A phenylalanine on a helix, with two other aromatic residues close by, marks this site on a nucleotidyltransferase domain-containing protein from Archaeoglobi. The binder is a nanobody, numbered sequentially along its chain. Every structure and effect described here comes from computer prediction, with nothing measured.

Target: MVVDRLIEEKKKNLEILEKLDEIAEEIKEIAFQYFGSCKVFIFGSVLRKDWHPTLSDIDVAIVTDCEKIEKILKFKTEIARKWSIFELHVMNERVWNFYRRFIDELKEV

Starting nanobody: QVQLQESGGGLVQAGGSLRLSCAASGNISSLDLMGWYRQAPGKEREFVAAIIDESLRIYADSVKGRFTISRDNAKNTVYLQMNSLKPEDTAVYYCASNDGEYWGQGTQVTVSS

A model of the two together, with the target as the first chain:
Amino acid sequence: MVVDRLIEEKKKNLEILEKLDEIAEEIKEIAFQYFGSCKVFIFGSVLRKDWHPTLSDIDVAIVTDCEKIEKILKFKTEIARKWSIFELHVMNERVWNFYRRFIDELKEV
Amino acid sequence: QVQLQESGGGLVQAGGSLRLSCAASGNISSLDLMGWYRQAPGKEREFVAAIIDESLRIYADSVKGRFTISRDNAKNTVYLQMNSLKPEDTAVYYCASNDGEYWGQGTQVTVSS
Repeated sequence: MVVDRLIEEKKKNLEILEKLDEIAEEIKEIAFQYFGSCKVFIFGSVLRKDWHPTLSDIDVAIVTDCEKIEKILKFKTEIARKWSIFELHVMNERVWNFYRRFIDELKEV
Repeated sequence: QVQLQESGGGLVQAGGSLRLSCAASGNISSLDLMGWYRQAPGKEREFVAAIIDESLRIYADSVKGRFTISRDNAKNTVYLQMNSLKPEDTAVYYCASNDGEYWGQGTQVTVSS
């Protein structure tokens, strides 16, 4: 039944949220394997009161000098296979320094 | 080494809509930051909207809910859809890349009351 699947999805997503710090550290470790030195940040609705467990993604910024699109796509695919709720934004430091000025709440991993 | 050309400006009545386009050429990366700024007579240039890749969109508070930025990487073109226009939106609108490293020549938008 559609309602039962939505309830199960909500439960799974809430469990991810409860372990968000642990999962974010794992994402950072995987990002290091692909890009070497990098910074990882959580931002967006997950840090605000307007996050919805079945409608919202969890926004994560990966700040790296790597410009190899094949590596970026492989990284995003690996994370999506483990946790589809994350939306990953890979950008360099210059772009990140511009963008972060518009972020209200930001958490470095 | 980047050239930006805006189009789509004009005169419109309050409550109306316009769509601005910015065609980019030269050494453009699909991952570059692209944005729109505006300058009214006697005022400083102000930020309007920006887009990173095709997913992260940033808007000034004064235009949130009324303006939408988008891009078409196949055409190297960035768009600004402006709805519910107000007289205070009257300005020359500039396309910019890489946090203002490159600028277009601007397109005039005039909103009559």

Initially, the nanobody's L33, A50, I58 and D99 surround that phenylalanine, the target's F98, while its F47 meets target F102. Swaps always refer to the nanobody.

## Round 1: CDR2

Problem: What does I52Q+L56R do to the starting design?

Solution: It is predicted to weaken binding greatly. I52 lay against the target's V95 and Y99, and L56 against its F43, H89 and Y99. The variant cannot be placed reliably, perhaps because polar side chains suit this largely hydrophobic patch poorly.

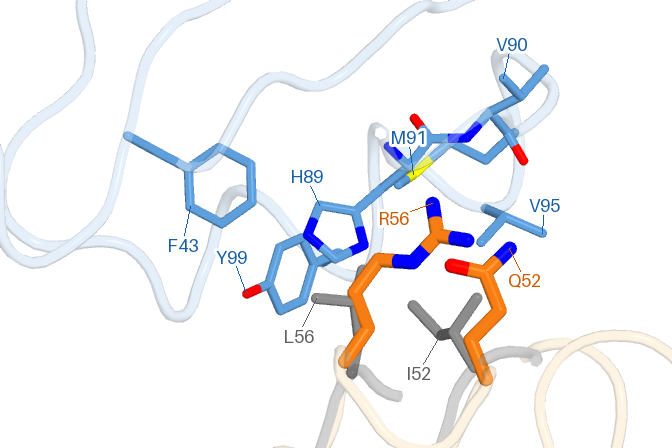
I52Q+L56R overlaid on the earlier pose near target F43, H89, V95 and Y99, with old side chains gray, new ones orange and target residues blue. Here and below, any dashes link polar atoms that lie close in one sampled model; a bond that most other predictions lack is treated as absent in the text.

## Round 2: CDR3

Problem: Does one extra methylene, D99E, matter?

Solution: Predicted affinity is higher, and this becomes the running best. Like aspartate, glutamate touches target F98 and forms a salt bridge with target R101, possibly with more comfortable reach. Nanobody L31 also gains contact with target I69 and I72.

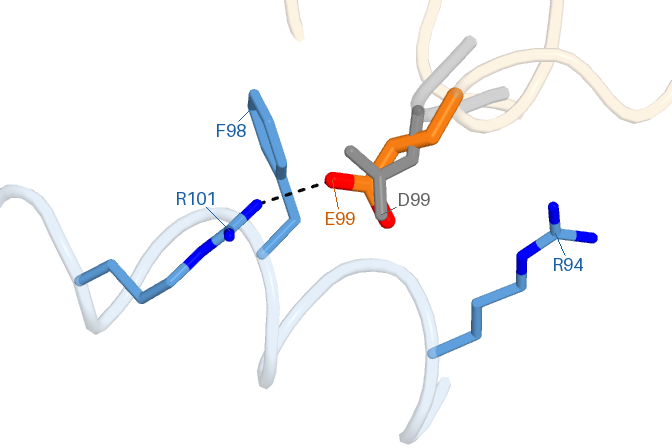
D99E with target R94, F98 and R101.

## Round 3: CDR1 and CDR3

Problem: How does L33F+N98G+E99D fare?

Solution: It underperforms the running best in silico. F33 keeps leucine's contacts with target V95 and F98, but G98 loses a backbone hydrogen bond to target R94, and D99 misses target R101. Undoing round 2 probably contributes.

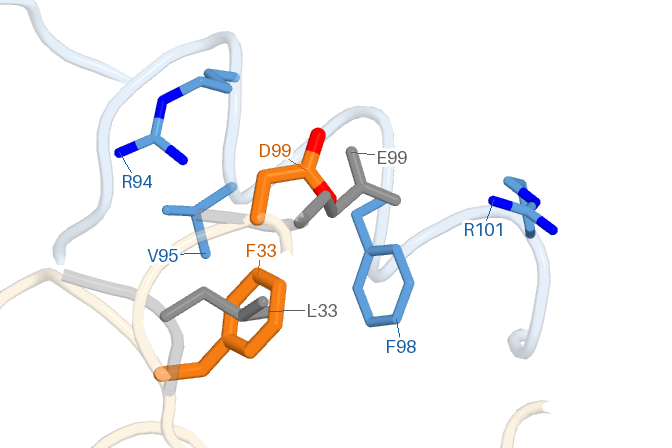
L33F and E99D with target V95, F98 and R101.

## Round 4: CDR1 and CDR3

Problem: What follows from L31I+E99H?

Solution: The pair is predicted to strengthen binding and is carried forward. I31 gives up leucine's contacts with target E67, I69 and I72. H99 stays against target F98, trading the R101 salt bridge for a backbone hydrogen bond to target R94. Nanobody D32 gains contacts with target M91 and N92, which may offset the losses.

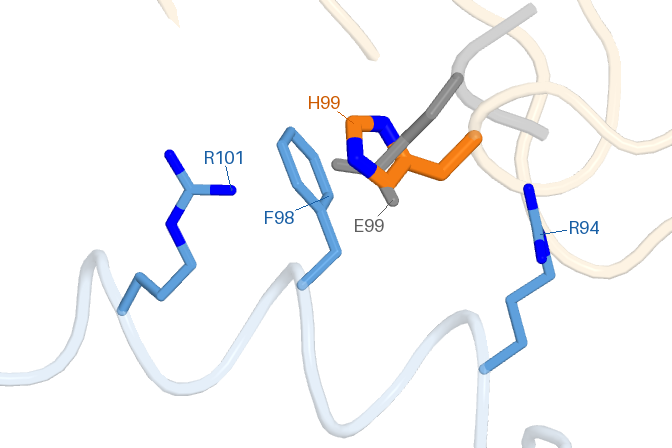
E99H with target R94, F98 and R101.

## Round 5: CDR1 and CDR2

Problem: What about the smaller side chains of D32G+S55G+L56T?

Solution: Predicted affinity is far lower. D32 touched target M91, V95 and N92, S55 only grazed the target, and L56 covered its F43, H89 and Y99. No dependable pose emerges, so lost packing is only a plausible cause.

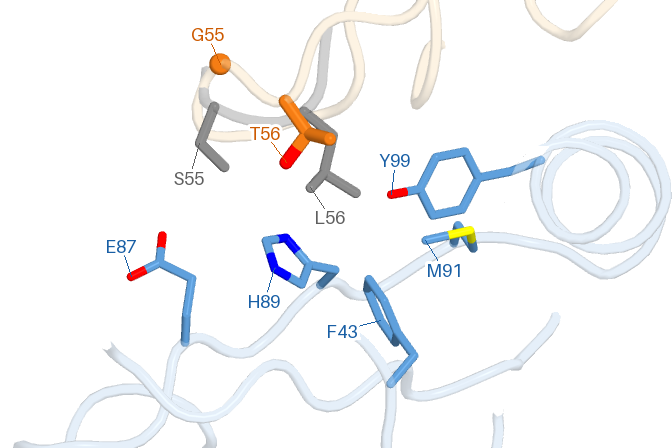
S55G and L56T overlaid on the earlier pose near target F43, E87, H89 and Y99.

## Round 6: CDR1

Problem: How does N27H+L33I compare?

Solution: It underperforms badly in silico, and its placement is uncertain. N27 only brushed target E67, whereas L33 rested on target V95 and F98. Isoleucine's earlier branch may fit poorly there, though neither swap is tested alone.

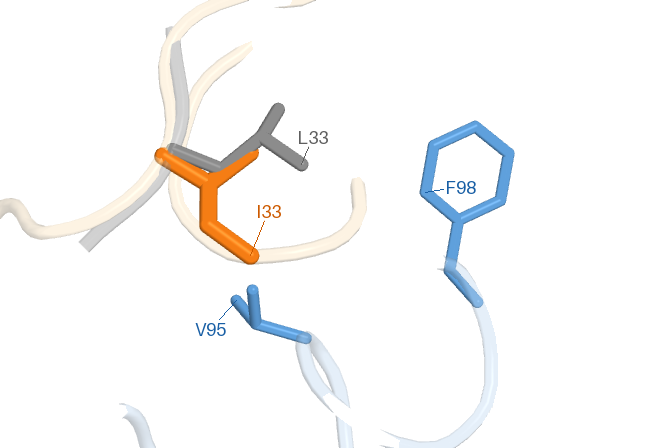
L33I overlaid on the earlier pose near target V95 and F98.

## Round 7: CDR1 and CDR3

Problem: What is the effect of D32E+E101R?

Solution: Binding is predicted to weaken sharply. E32 leaves target M91 and pairs with target R94, but sits near the negative target E67. Nanobody residue 101 loses its contact with R94, plausibly through charge repulsion, and the backbone hydrogen bonds from nanobody N98 and H99 to R94 vanish.

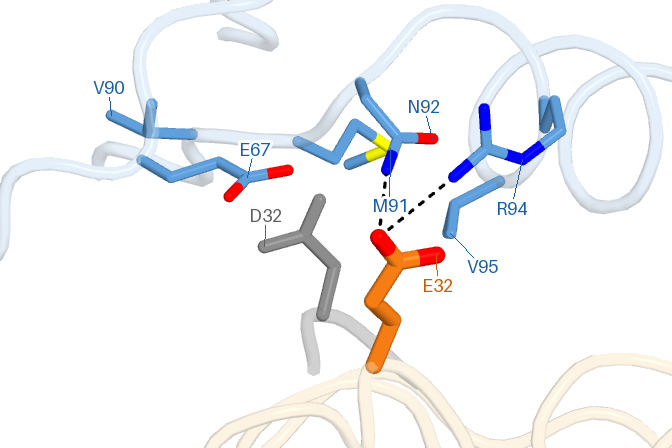
D32E with target E67, M91, N92 and R94.

## Round 8: CDR1 and CDR2

Problem: What happens with S29G+D53Y?

Solution: Predicted affinity is much lower, with no trustworthy pose. S29 merely skimmed target E67, and D53 the target's K76 and L88 to V90. Such light contacts do not explain the drop, though tyrosine may be too bulky.

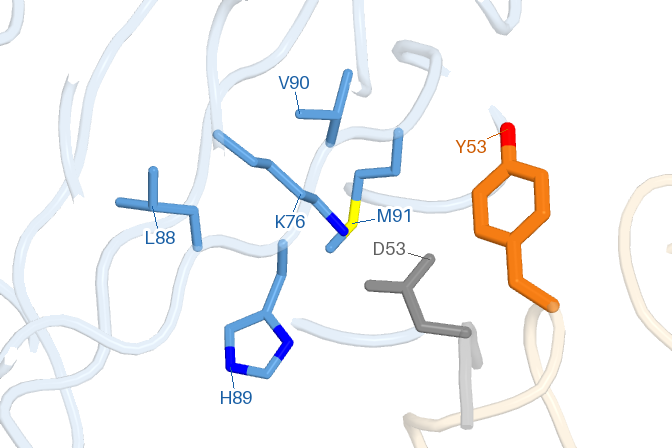
D53Y near target K76, L88, H89 and V90.

## Round 9: CDR2 and CDR3

Problem: Where does I58P+Y59T+H99E lead?

Solution: It outperforms the running best in silico and replaces it. P58 keeps isoleucine's contacts with target Y99 and F102 and adds F98, suggesting that its compact ring suits these aromatics. Residue 59 makes no lasting target contact before or after. E99 restores the salt bridge to target R101, and nanobody D32 gains one with target R94. No swap can be credited individually.

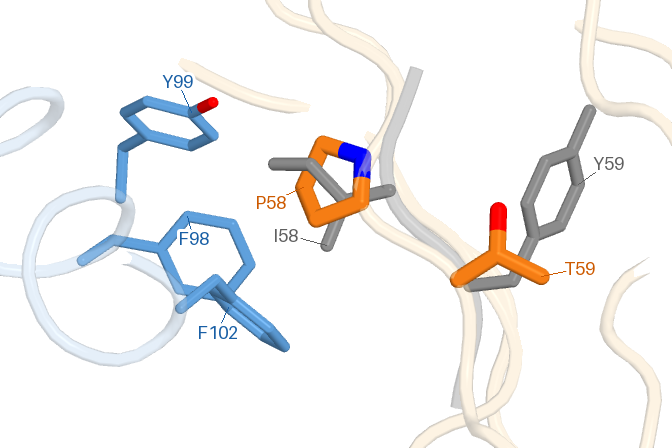
I58P and Y59T with target F98, Y99 and F102.

## Round 10: CDR2

Problem: What do the larger residues of I52F+S55R bring?

Solution: Predicted affinity falls steeply. F52 keeps target V95 but exchanges Y99 for V90 and M91. R55 replaces serine's hydrogen bond to target E87 with salt bridges to target D57 and D59, which apparently do not compensate.

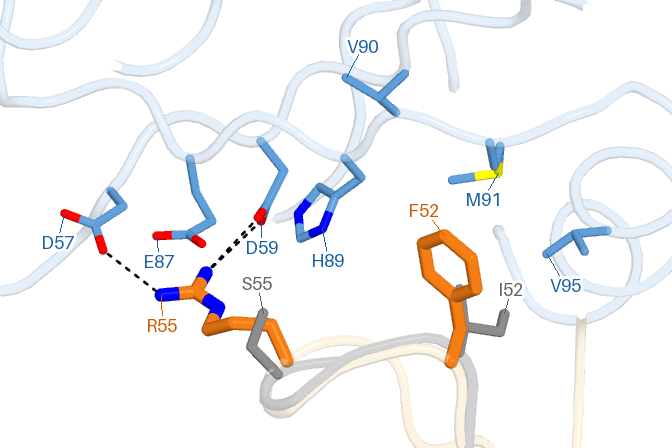
I52F+S55R with target D57, D59, E87, M91 and V95.

## Round 11: CDR1 and CDR3

Problem: How does D32T+E99Y change things?

Solution: It is predicted to weaken binding substantially. T32 loses the hydrogen bond to target N92 and the salt bridge to target R94. Tyrosine at 99 keeps target F98 and hydrogen-bonds to the target backbone, but cannot pair with R101. Losing both charges together probably hurts.

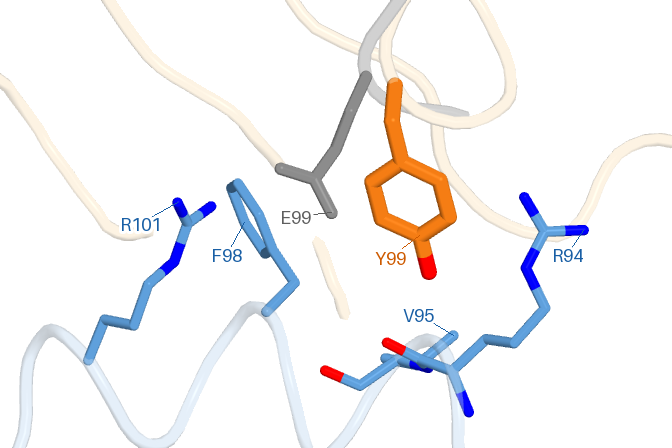
E99Y with target R94, V95, F98 and R101.

## Round 12: CDR2

Problem: What comes of two tyrosines, I52Y+D53Y?

Solution: The variant heavily underperforms in silico. Y52 leaves target Y99 for M91 and a hydrogen bond to the V90 backbone. Y53 loses aspartate's bond to target H89, and nanobody S55 loses target E87. The rings may crowd this loop.

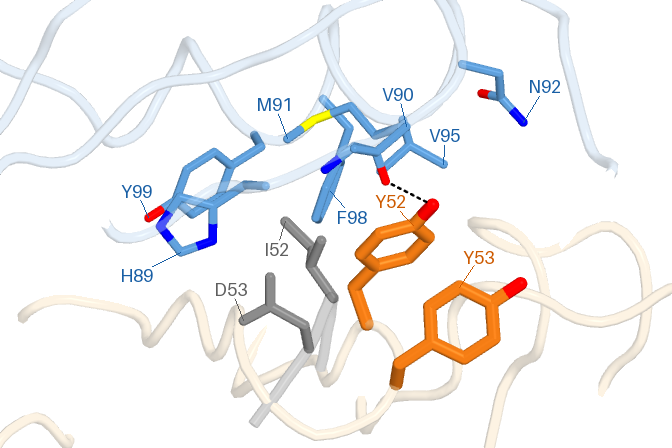
I52Y+D53Y with target H89, V90, M91 and Y99.

## Round 13: CDR3

Problem: What does N98H do alone?

Solution: Predicted affinity is lower. Asparagine leaned against target R94, while H98 forms a backbone hydrogen bond to it. Nanobody E99 gains a salt bridge to R94, but nanobody D32 loses its packing there and its bond to target N92, apparently a poor trade.

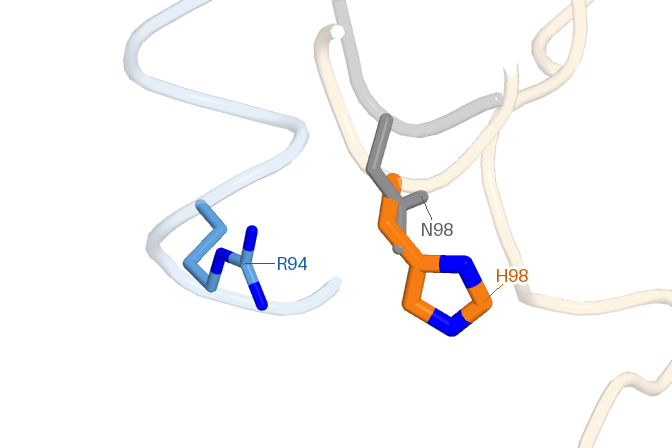
N98H with target R94.

## Round 14: All three CDRs

Problem: How does L33Q+I52L+E99L perform?

Solution: It is predicted to weaken binding. Q33 shifts from target F98 to V95, while L52 keeps isoleucine's contacts and adds F98. L99 still touches F98 but forfeits the salt bridge to target R101. The losses at 33 and 99 seem the likelier causes.

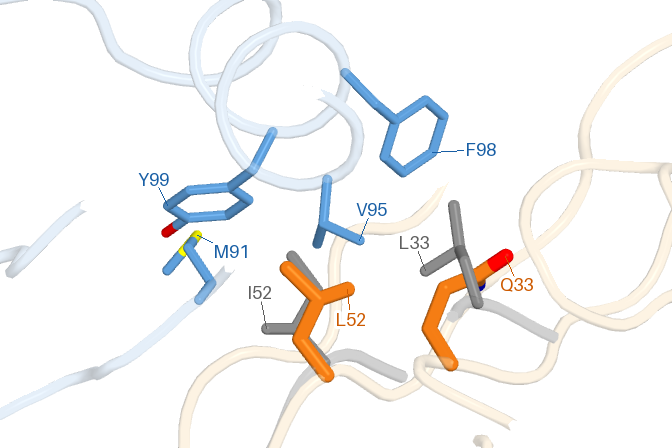
L33Q and I52L with target V95, F98 and Y99.

## Round 15: CDR2

Problem: What does lengthening an acid with D53E do?

Solution: It underperforms in silico. E53 keeps the hydrogen bond to target H89 and also rests against it, but nanobody L56 loses target F43. The longer side chain may nudge the loop out of position.

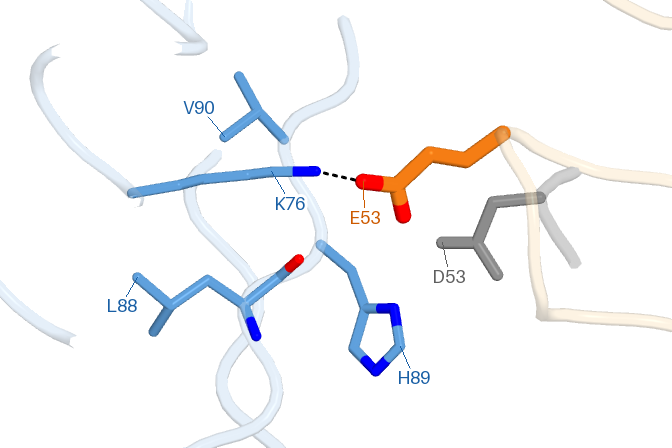
D53E with target K76, L88, H89 and V90.

## Round 16: CDR2 and CDR3

Problem: What results from L56H+P58W+E99V?

Solution: Predicted affinity is far lower, and no reliable complex emerges. L56 and P58 covered the target's aromatic residues, and E99 paired with its R101. Tryptophan may be too large, and valine cannot form a salt bridge.

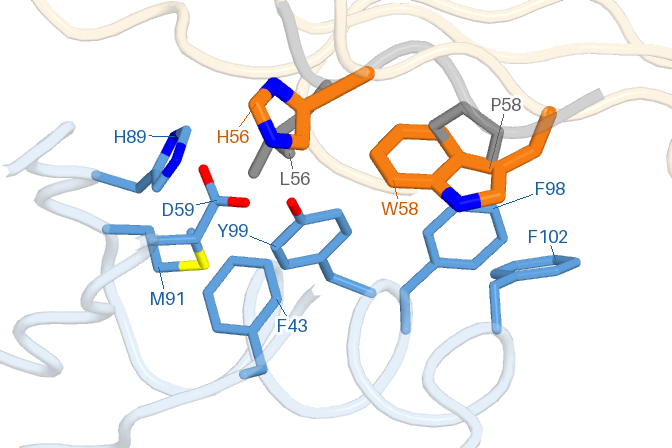
L56H and P58W overlaid on the earlier pose near target F43, H89, F98, Y99 and F102.

## Round 17: CDR1 and CDR2

Problem: What about two threonines, S30T+L56T?

Solution: Binding is predicted to weaken greatly. Residue 30 only grazes target R94 either way. T56 keeps target Y99 and hydrogen-bonds to H89 but loses F43, while nanobody D53 loses its own bond to H89. This points to L56T, without isolating it.

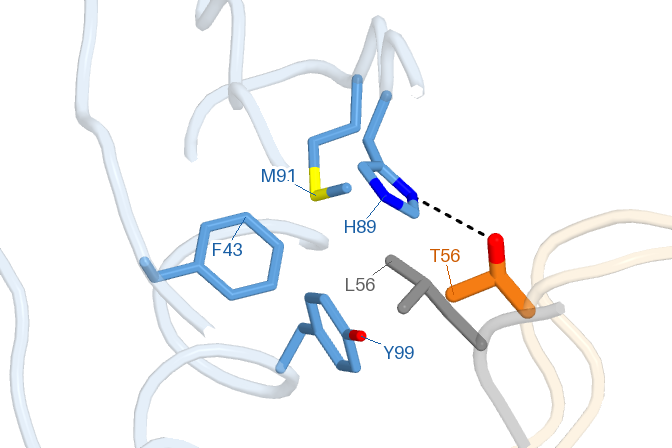
L56T with target F43, H89, M91 and Y99.

## What the target wants

The best design overall comes from round 9 and carries L31I+I58P+Y59T+D99E. Its interface is modelled with confidence, and its predicted affinity is far higher than the starting design's.

Final nanobody: QVQLQESGGGLVQAGGSLRLSCAASGNISSIDLMGWYRQAPGKEREFVAAIIDESLRPTADSVKGRFTISRDNAKNTVYLQMNSLKPEDTAVYYCASNEGEYWGQGTQVTVSS

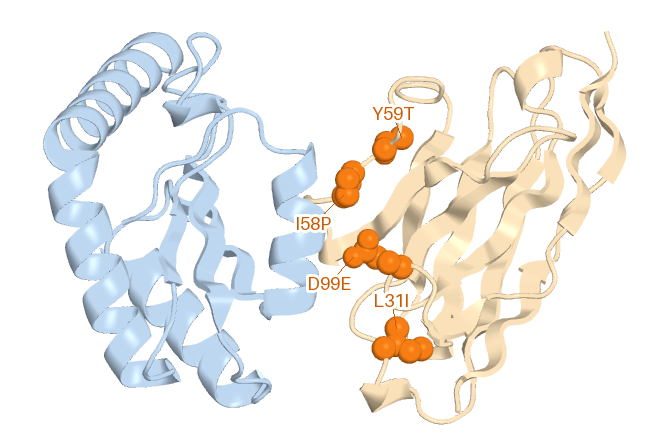
The final complex, with the target pale blue, the nanobody pale orange and side chains that differ from the start as orange spheres.

The predictions favor a hydrophobic center: nanobody L33, F47, A50 and P58 around target F98, with F47 and P58 also reaching F102. They favor aliphatic side chains at 52 and 56, with I52 against target V95 and Y99, and L56 spanning target F43, H89 and Y99.

Around this center, they favor acids facing the target's arginines: nanobody D32 and E101 for R94, and E99 for R101. Glutamate beats aspartate at 99, although histidine also appears there in an improved design. Small polar residues complete the rim, with nanobody D53 bonding to target H89, S55 to target E87, and N98 resting against target R94.

The predictions argue against aromatics at 52, polar replacements at 56, larger residues at 53, histidine at 98 and removing the charge at 32. Only D99E, N98H and D53E are tested alone, so the other preferences are inferred from combined swaps and modelled contacts.